The target was a Ptta/En/Spm transposase from Anthemideae.

Target sequence: MARSTIERGSTSGSVCVREDESNAESSHARRRSNFINQAPCDQSKRKMITLDGGGFADADVSRVLTVILKNMFNGSWTTWKEVNETDRNELWVHFKHFFQWEVVSDVLVREVWEDSMKKRYPDIMSKARAESIKMAQLAGVQFDGSDFSLLKPYSPKWIESSYWEDMIDRVWNTAEWKTKSKSGRVKRRIG

Starting nanobody, numbered sequentially along the chain: QVQLVESGGGLVQPGGSLRLSCAASGFTYIDYLLLVMGWFRQAPGQGLEAVAAINAFGTKTYYADSVKGRFTISRDNSKNTLYLQMNSLRAEDTAVYYCAAYLDFVSTDPEDYDYWGQGTLVTVSS

Folding the sequences together gives this model.
């Protein structure tokens, strides 16, 4: 049973690299083989990334995190906590198809990935609400921040309307959430 | 150079089947794995209609009501190829079919799509 040796082209990325078999096998055993065949298996094309100060150093990572979440958004998920482990693992498998790393373990990168998703999630949701407000305004609906039910017809393109309505009813149109938002926790500084 | 090339169009009788293919080339690895891809069609004298769209991961799809249950969109990312399986074809499916792509979310608005193929003609006639 031969296994590929890890190789890195410094700029070309022409080498297919297998991940740690125990970790990779756990992740792949729960997935249909169709996903592996659907995503390019040429690991040499994956971008080499590094960790920097508890985060990712590469600007492409931030873009990829956001696009993966939006394209795989399949629930009434107002916070990262509400994304269950099965769904997080699906997002993680997709992340691993874009990037590779060398010096650090998959476990450490997964932890940084989890933290990155958690930290970005509030901004992603804030932008989703802003997108909805803009659509409502263009349709002649005035939204003053008090009744989020007015936004129900105006879901972001990447959120199914039934999830959007539930997120509004369950979380954003509650007195508890509105109070916390007004008390100075409304916008997180990014940067 | 980024390129989308359709194939598989032709003449078929009502009730028949065709499979359209769209080969994508020239994208970087990251950009290809972020592409939304779709099929639009244009019948003579009409505007573009979104037929079906799929994200890179196969987790989000769109189908026009007129084709649901008859058409299946899929992609093979190992071959950089998008497919449209068209079953139970009808005369109203006659159109030029275009492959399109862009780097965002599944959309039915042709103005959102940055990359377009040349089109392939599908004619459904007895």
């Amino acid at each position: 049973m031969a296994r590929s040796t890890i190789e890195r082209g410094s700029t070309s990325g022409s080498v297919c690299v297998r991940e740690d078999e125990s970790n990779a096998e756990s992740s792949h055993a729960r997935r249909r083989s169709n996903f592996i065949n659907q995503a390019p298996c040429d690991q040499s094309k994956r971008k080499m990334i590094t960790l920097d100060g508890g985060g990712f150093a590469d600007a492409d990572v931030s873009r990829v995190l956001t696009v993966i979440l939006k394209n795989m958004f399949n629930g009434s998920w107002t916070t990262w906590k509400e994304v269950n482990e099965t769904d997080r693992n699906e997002l993680w498998v997709h992340f691993k198809h874009f990037f590779q790393w060398e010096v650090v373990s998959d476990v450490l990168v997964r932890e940084v990935w989890e933290d990155s998703m958690k930290k970005r999630y509030p901004d992603i949701m804030s932008k989703a609400r802003a997108e909805s407000i803009k659509m409502a305004q263009l349709a002649g609906v005035q939204f003053d921040g008090s009744d989020f039910s007015l936004l129900k017809p105006y879901s972001p393109k990447w959120i199914e309307s039934s999830y959007w309505e539930d997120m509004i009813d369950r979380v954003w149109n509650t007195a508890e959430w509105k109070t916390k938002s007004k008390s100075g926790r409304v916008k997180r500084r990014i940067g | 150079q980024v390129q989308l090339v359709e194939s598989g169009g032709g003449l078929v009788q009502p009730g028949g089947s065709l499979r359209l293919s769209c080969a994508a080339s020239g994208f970087t690895y990251i950009d290809y794995l972020l592409l939304v891809m779709g099929w639009f069609r244009q019948a003579p004298g009409q505007g573009l209609e979104a037929v079906a769209a799929i994200n890179a991961f196969g987790t989000k799809t769109y189908y026009a009501d007129s084709v649901k249950g008859r058409f299946t969109i899929s992609r093979d990312n190992s071959k950089n190829t998008l497919y449209l399986q068209m079953n139970s074809l009808r005369a109203e499916d006659t159109a030029v079919y275009y492959c399109a792509a862009y780097l965002d979310f599944v959309s039915t608005d042709p103005e959102d799509y940055d990359y377009w193929g040349q089109g392939t003609l599908v004619t459904v006639s007895s």

All structures and binding outcomes described here were computed, and none was measured.

In round 1, the nanobody mutation F105Y was predicted to improve binding. This CDR3 phenylalanine had rested against target W158, and the tyrosine kept that contact while also reaching target K157. A ring with a polar tip plausibly suited a spot shared by a tryptophan and a lysine. The variant became the best design so far.

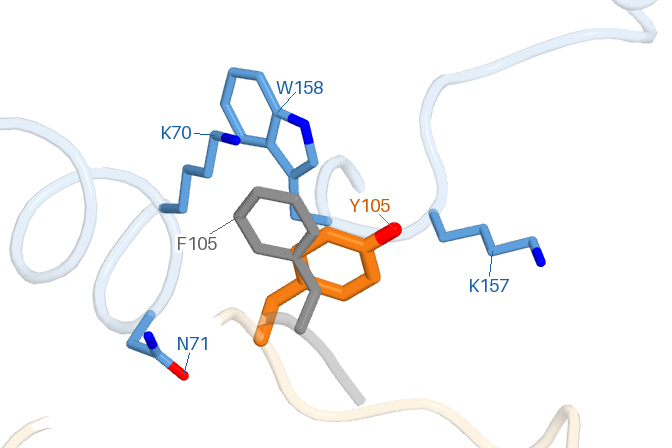
F105Y, with the old side chain in gray, the new one in orange, and target K70, N71, K157 and W158 in blue. Each close-up shows one of several predicted models, with close polar atoms joined by dashes; a bond that most other predictions lack is treated as absent in the text.

Round 2 tried F57L in CDR2, which was expected to reduce affinity sharply. The phenylalanine had lain against target H94, H97 and F98, a cluster of rings on a helix. With leucine, no reliable bound arrangement emerged, so there were no new contacts to inspect. The smaller side chain probably could not cover that aromatic surface, and F57 stayed.

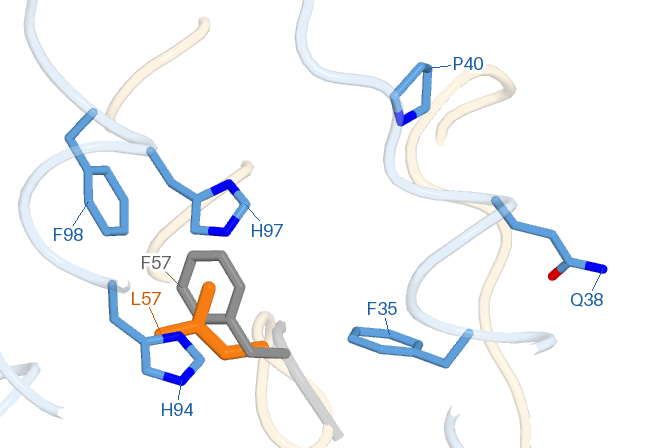
F57L beside target F35, H94, H97 and F98.

L33V, in round 3, was predicted to impair binding severely. In CDR1, L33 had made nonpolar contact with target P40 and F98, whereas the valine variant could not be placed on the target with confidence. Valine is shorter and branches next to the backbone, so it may have lacked the reach or altered the loop. The leucine was retained.

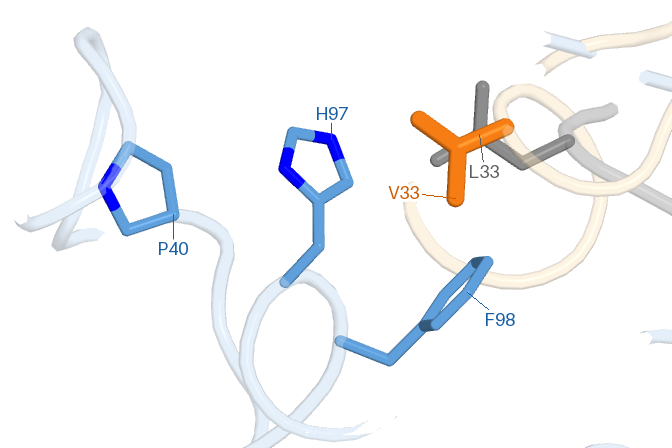
L33V with target P40, H97 and F98.

Round 4 introduced Y29F in CDR1, and a large drop in affinity was expected. The tyrosine had nestled among target P40, K45, R46 and F98 and formed a hydrogen bond to the backbone of target H97. Phenylalanine gave no dependable model of the complex. Since the two side chains differ only by a hydroxyl, that hydrogen bond was probably an important anchor. The mutation was dropped.

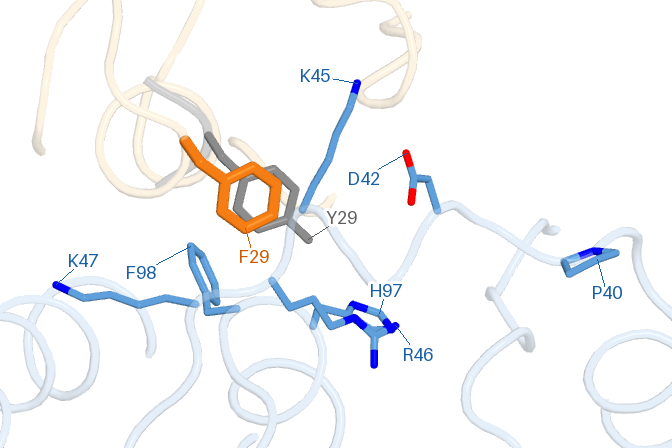
Y29F among target P40, K45, R46, H97 and F98.

In round 5, D112Y in CDR3 was predicted to impair binding greatly. The aspartate had formed a salt bridge with target K157; tyrosine still touched the lysine but could not pair with its charge. The nanobody also shifted, losing the salt bridge from its D109 to the same lysine, along with the packing and hydrogen bond between its framework N77 and target Q38. The cost thus seemed to spread beyond the mutated site, and D112 remained.

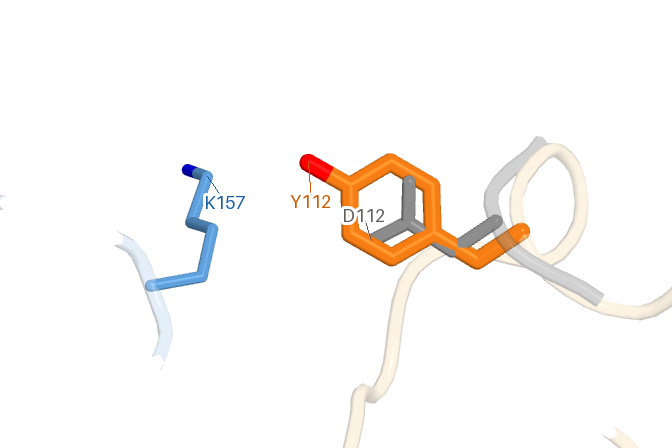
D112Y next to target K157.

Round 6 brought L103E in CDR3, which was expected to enhance affinity. Leucine had only grazed target V67, whereas glutamate lay against it and formed a salt bridge with target R63. As the nanobody moved, its T59 gained a hydrogen bond to the backbone of target N71, while its L33 and N77 lost contact with target P40 and Q38, respectively. The new charge pair apparently outweighed those losses, and L103E/F105Y became the best design so far.

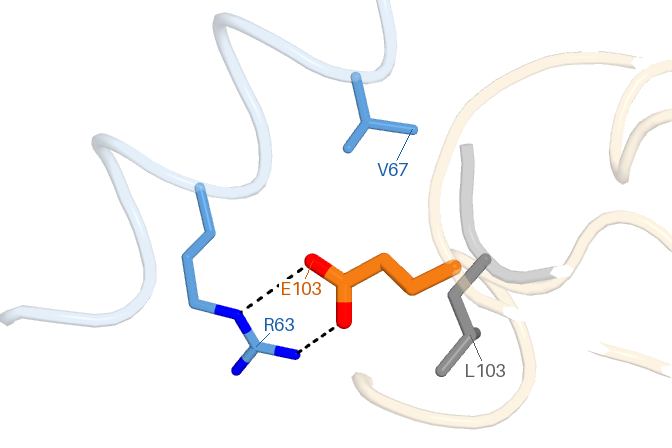
L103E alongside target R63 and V67.

With I30P in round 7, binding was predicted to be badly impaired. This CDR1 isoleucine had fitted against target K47, D60, F98 and F99, and the proline variant had no trustworthy placement. Proline offers less nonpolar reach, removes the backbone amide hydrogen and restricts the loop, any of which could have contributed. I30 was kept.

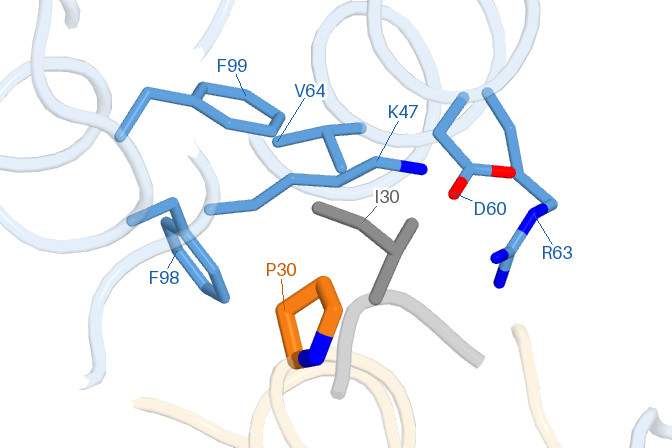
I30P near target K47, D60, F98 and F99.

T59R, the CDR2 mutation of round 8, was expected to reduce affinity. The threonine's hydrogen bond to the backbone of target N71 gave way to arginine packing against target N34, and the binding position shifted. A flexible, positively charged side chain may have been a poor exchange for a short hydrogen-bonding one near a basic stretch of the target. It was not carried forward.

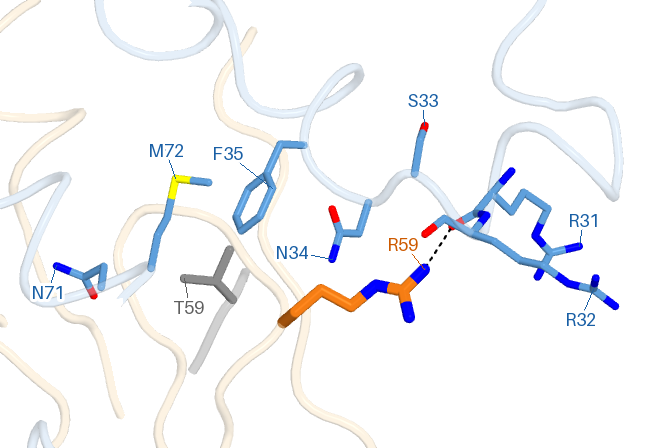
T59R with target R31, R32, N34 and N71.

Round 9 returned to CDR1 with Y29R, which was predicted to impair binding. In the best design so far, Y29 leaned on target K45 and R46 and hydrogen-bonded to the backbone of target H97. In the shifted complex, arginine merely brushed K45, perhaps repelled by those basic neighbors. Together with Y29F, this suggested that the site favored a ring bearing a hydroxyl, and the tyrosine stayed.

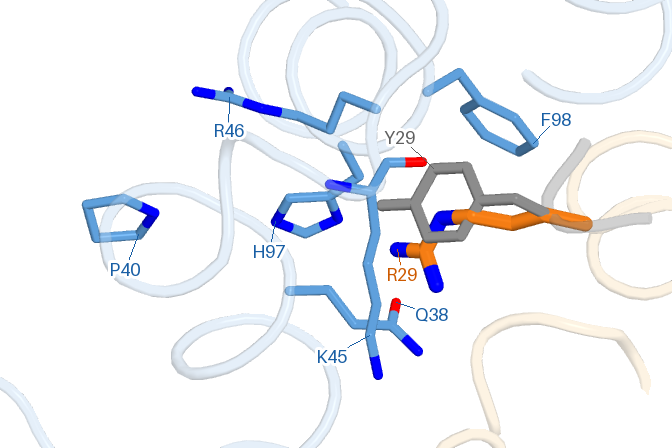
Y29R beside target P40, K45, R46 and H97.

In round 10, D104I in CDR3 was expected to reduce affinity substantially. Isoleucine preserved the hydrogen bond from its backbone to target N71, but replaced the salt bridge to target K70 with simple packing. The nanobody moved, restoring contact between its L33 and target P40 and the hydrogen bond from its N77 to target Q38, while its T59 lost the bond to target N71. The missing charge was the likeliest cause, and the mutation was set aside.

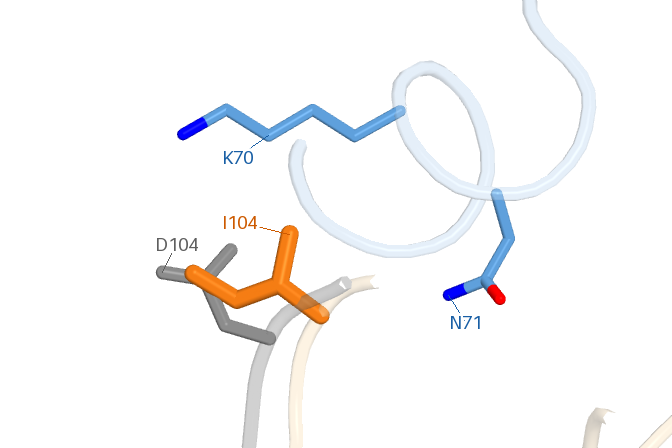
D104I with target K70 and N71.

Round 11 tested Y105P, and a severe impairment of binding was predicted. Where the CDR3 tyrosine had contacted target K157 and W158, proline touched target K70 and W158. The accompanying shift broke the hydrogen bond from the backbone of nanobody D104 to target N71 and separated nanobody I30 from target F99. Besides removing the aromatic ring, proline probably distorted the neighboring backbone. Y105 was retained.

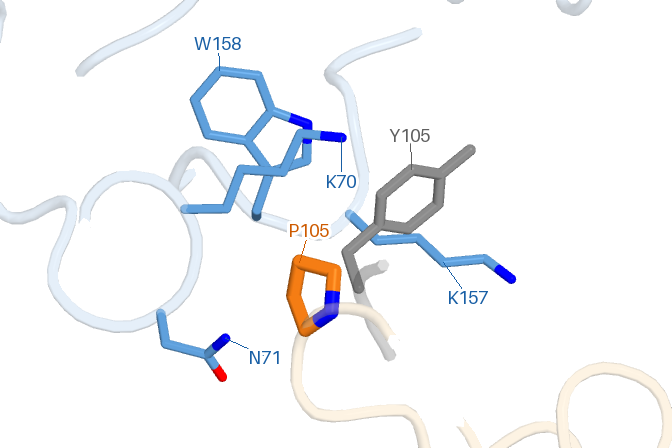
Y105P among target K70, N71, K157 and W158.

A56P, in round 12, was predicted to improve binding. The CDR2 alanine had made no consistent contact, while proline settled against target N71. In the adjusted complex, nanobody F57 gained target F35 and M72, and nanobody Y105 reached target N71, although the hydrogen bond from nanobody T59 was lost. Here proline may have held the loop in a shape that presented the adjacent ring well. A56P/L103E/F105Y became the best design so far.

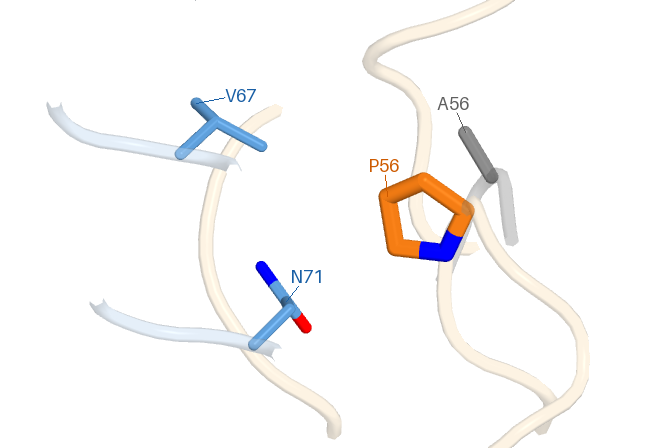
A56P near target V67 and N71.

Round 13 changed the same position with P56L, which was expected to reduce affinity. The nanobody shifted, and leucine touched target V67 and F98 as well as the N71 that proline had contacted. The contacts alone did not explain the outcome, though it fitted the idea that proline helped through loop shape. P56 stayed.

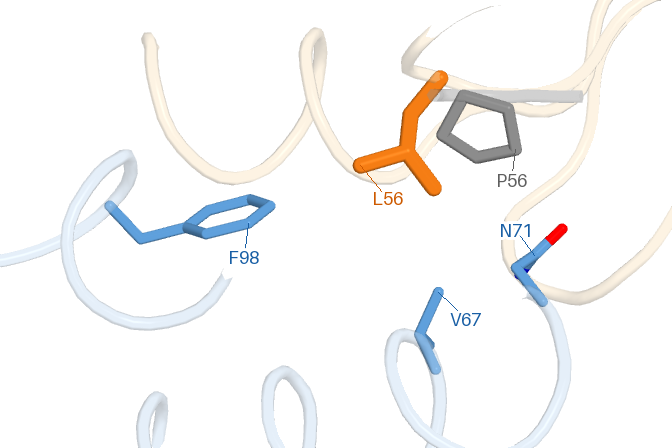
P56L with target V67, N71 and F98.

In round 14, S107T in CDR3 was predicted to impair binding. Serine and threonine both made only glancing contact with target K157, so the site itself offered no explanation. Elsewhere, a shift restored the hydrogen bond from nanobody T59 to target N71 but drew nanobody E103 off target V67 and nanobody Y105 off target N71. The added methyl group may have nudged the loop, and serine was kept.

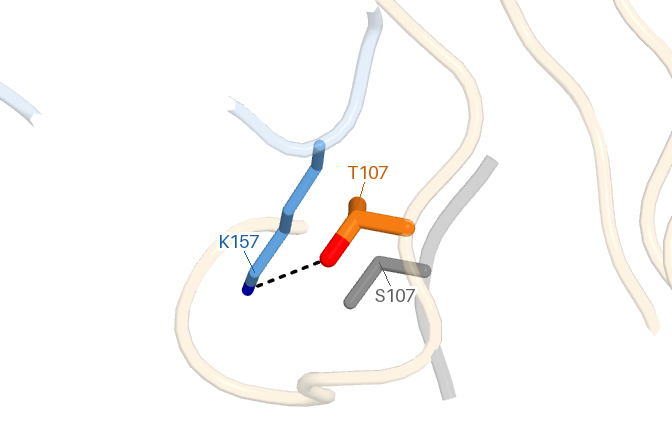
S107T next to target K157.

Round 15 tried L34Y in CDR1, which was expected to reduce affinity steeply. Leucine had been tucked among target R63, V64, V67 and F98, and with tyrosine the bound arrangement became uncertain. The longer, rigid side chain probably did not fit this space between helices. L34 remained.

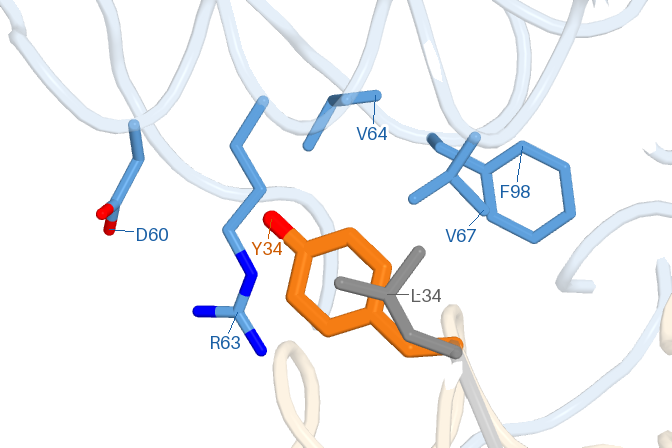
L34Y among target R63, V64, V67 and F98.

The best design overall was A56P/L103E/F105Y, which had a confidently modelled interface and was predicted to bind far better than the starting nanobody.

Its sequence: QVQLVESGGGLVQPGGSLRLSCAASGFTYIDYLLLVMGWFRQAPGQGLEAVAAINPFGTKTYYADSVKGRFTISRDNSKNTLYLQMNSLRAEDTAVYYCAAYEDYVSTDPEDYDYWGQGTLVTVSS

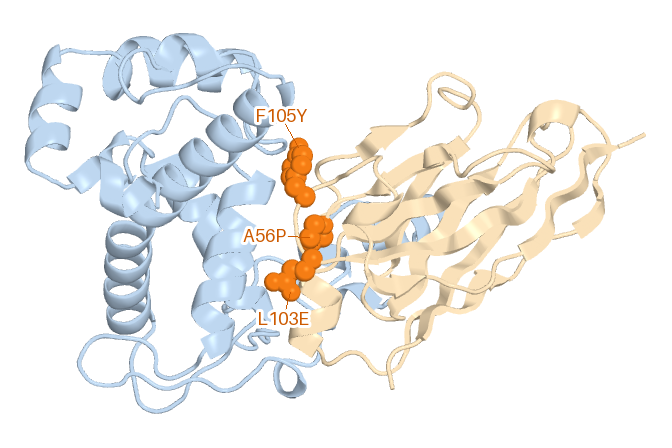
The whole final complex, with the target in pale blue, the nanobody in pale orange and the side chains that differ from the start as orange spheres.

Taken together, the predictions favored a binder that fitted closely around target F98 and the neighboring helical surface. In CDR1, that meant a tyrosine at 29, able to hydrogen-bond to the target backbone at H97, and aliphatic side chains sized like I30, L33 and L34. In CDR2, it meant an aromatic ring at 57, preceded by a proline that joined nanobody N55 against target N71.

Around that core, the predictions favored acidic side chains facing the target's positive charges: nanobody E103 and the unvaried D31 for target R63, nanobody D104 for target K70, and nanobody D112 for target K157. Of the residues tried at nanobody position 105, tyrosine best suited the surface formed by target N71, K157 and W158.

The binder changes to avoid, by the same predictions, were shrinking L33 or F57, enlarging L34, removing the Y29 hydroxyl, and trading D104 or D112 for bulky neutral residues. Arginine at 29 or 59, leucine at 56 and threonine at 107 carried smaller penalties. Proline was strongly disfavored at 30 and 105, where it displaced a well-packed side chain, but favored at 56, where it added contact and probably steadied the loop.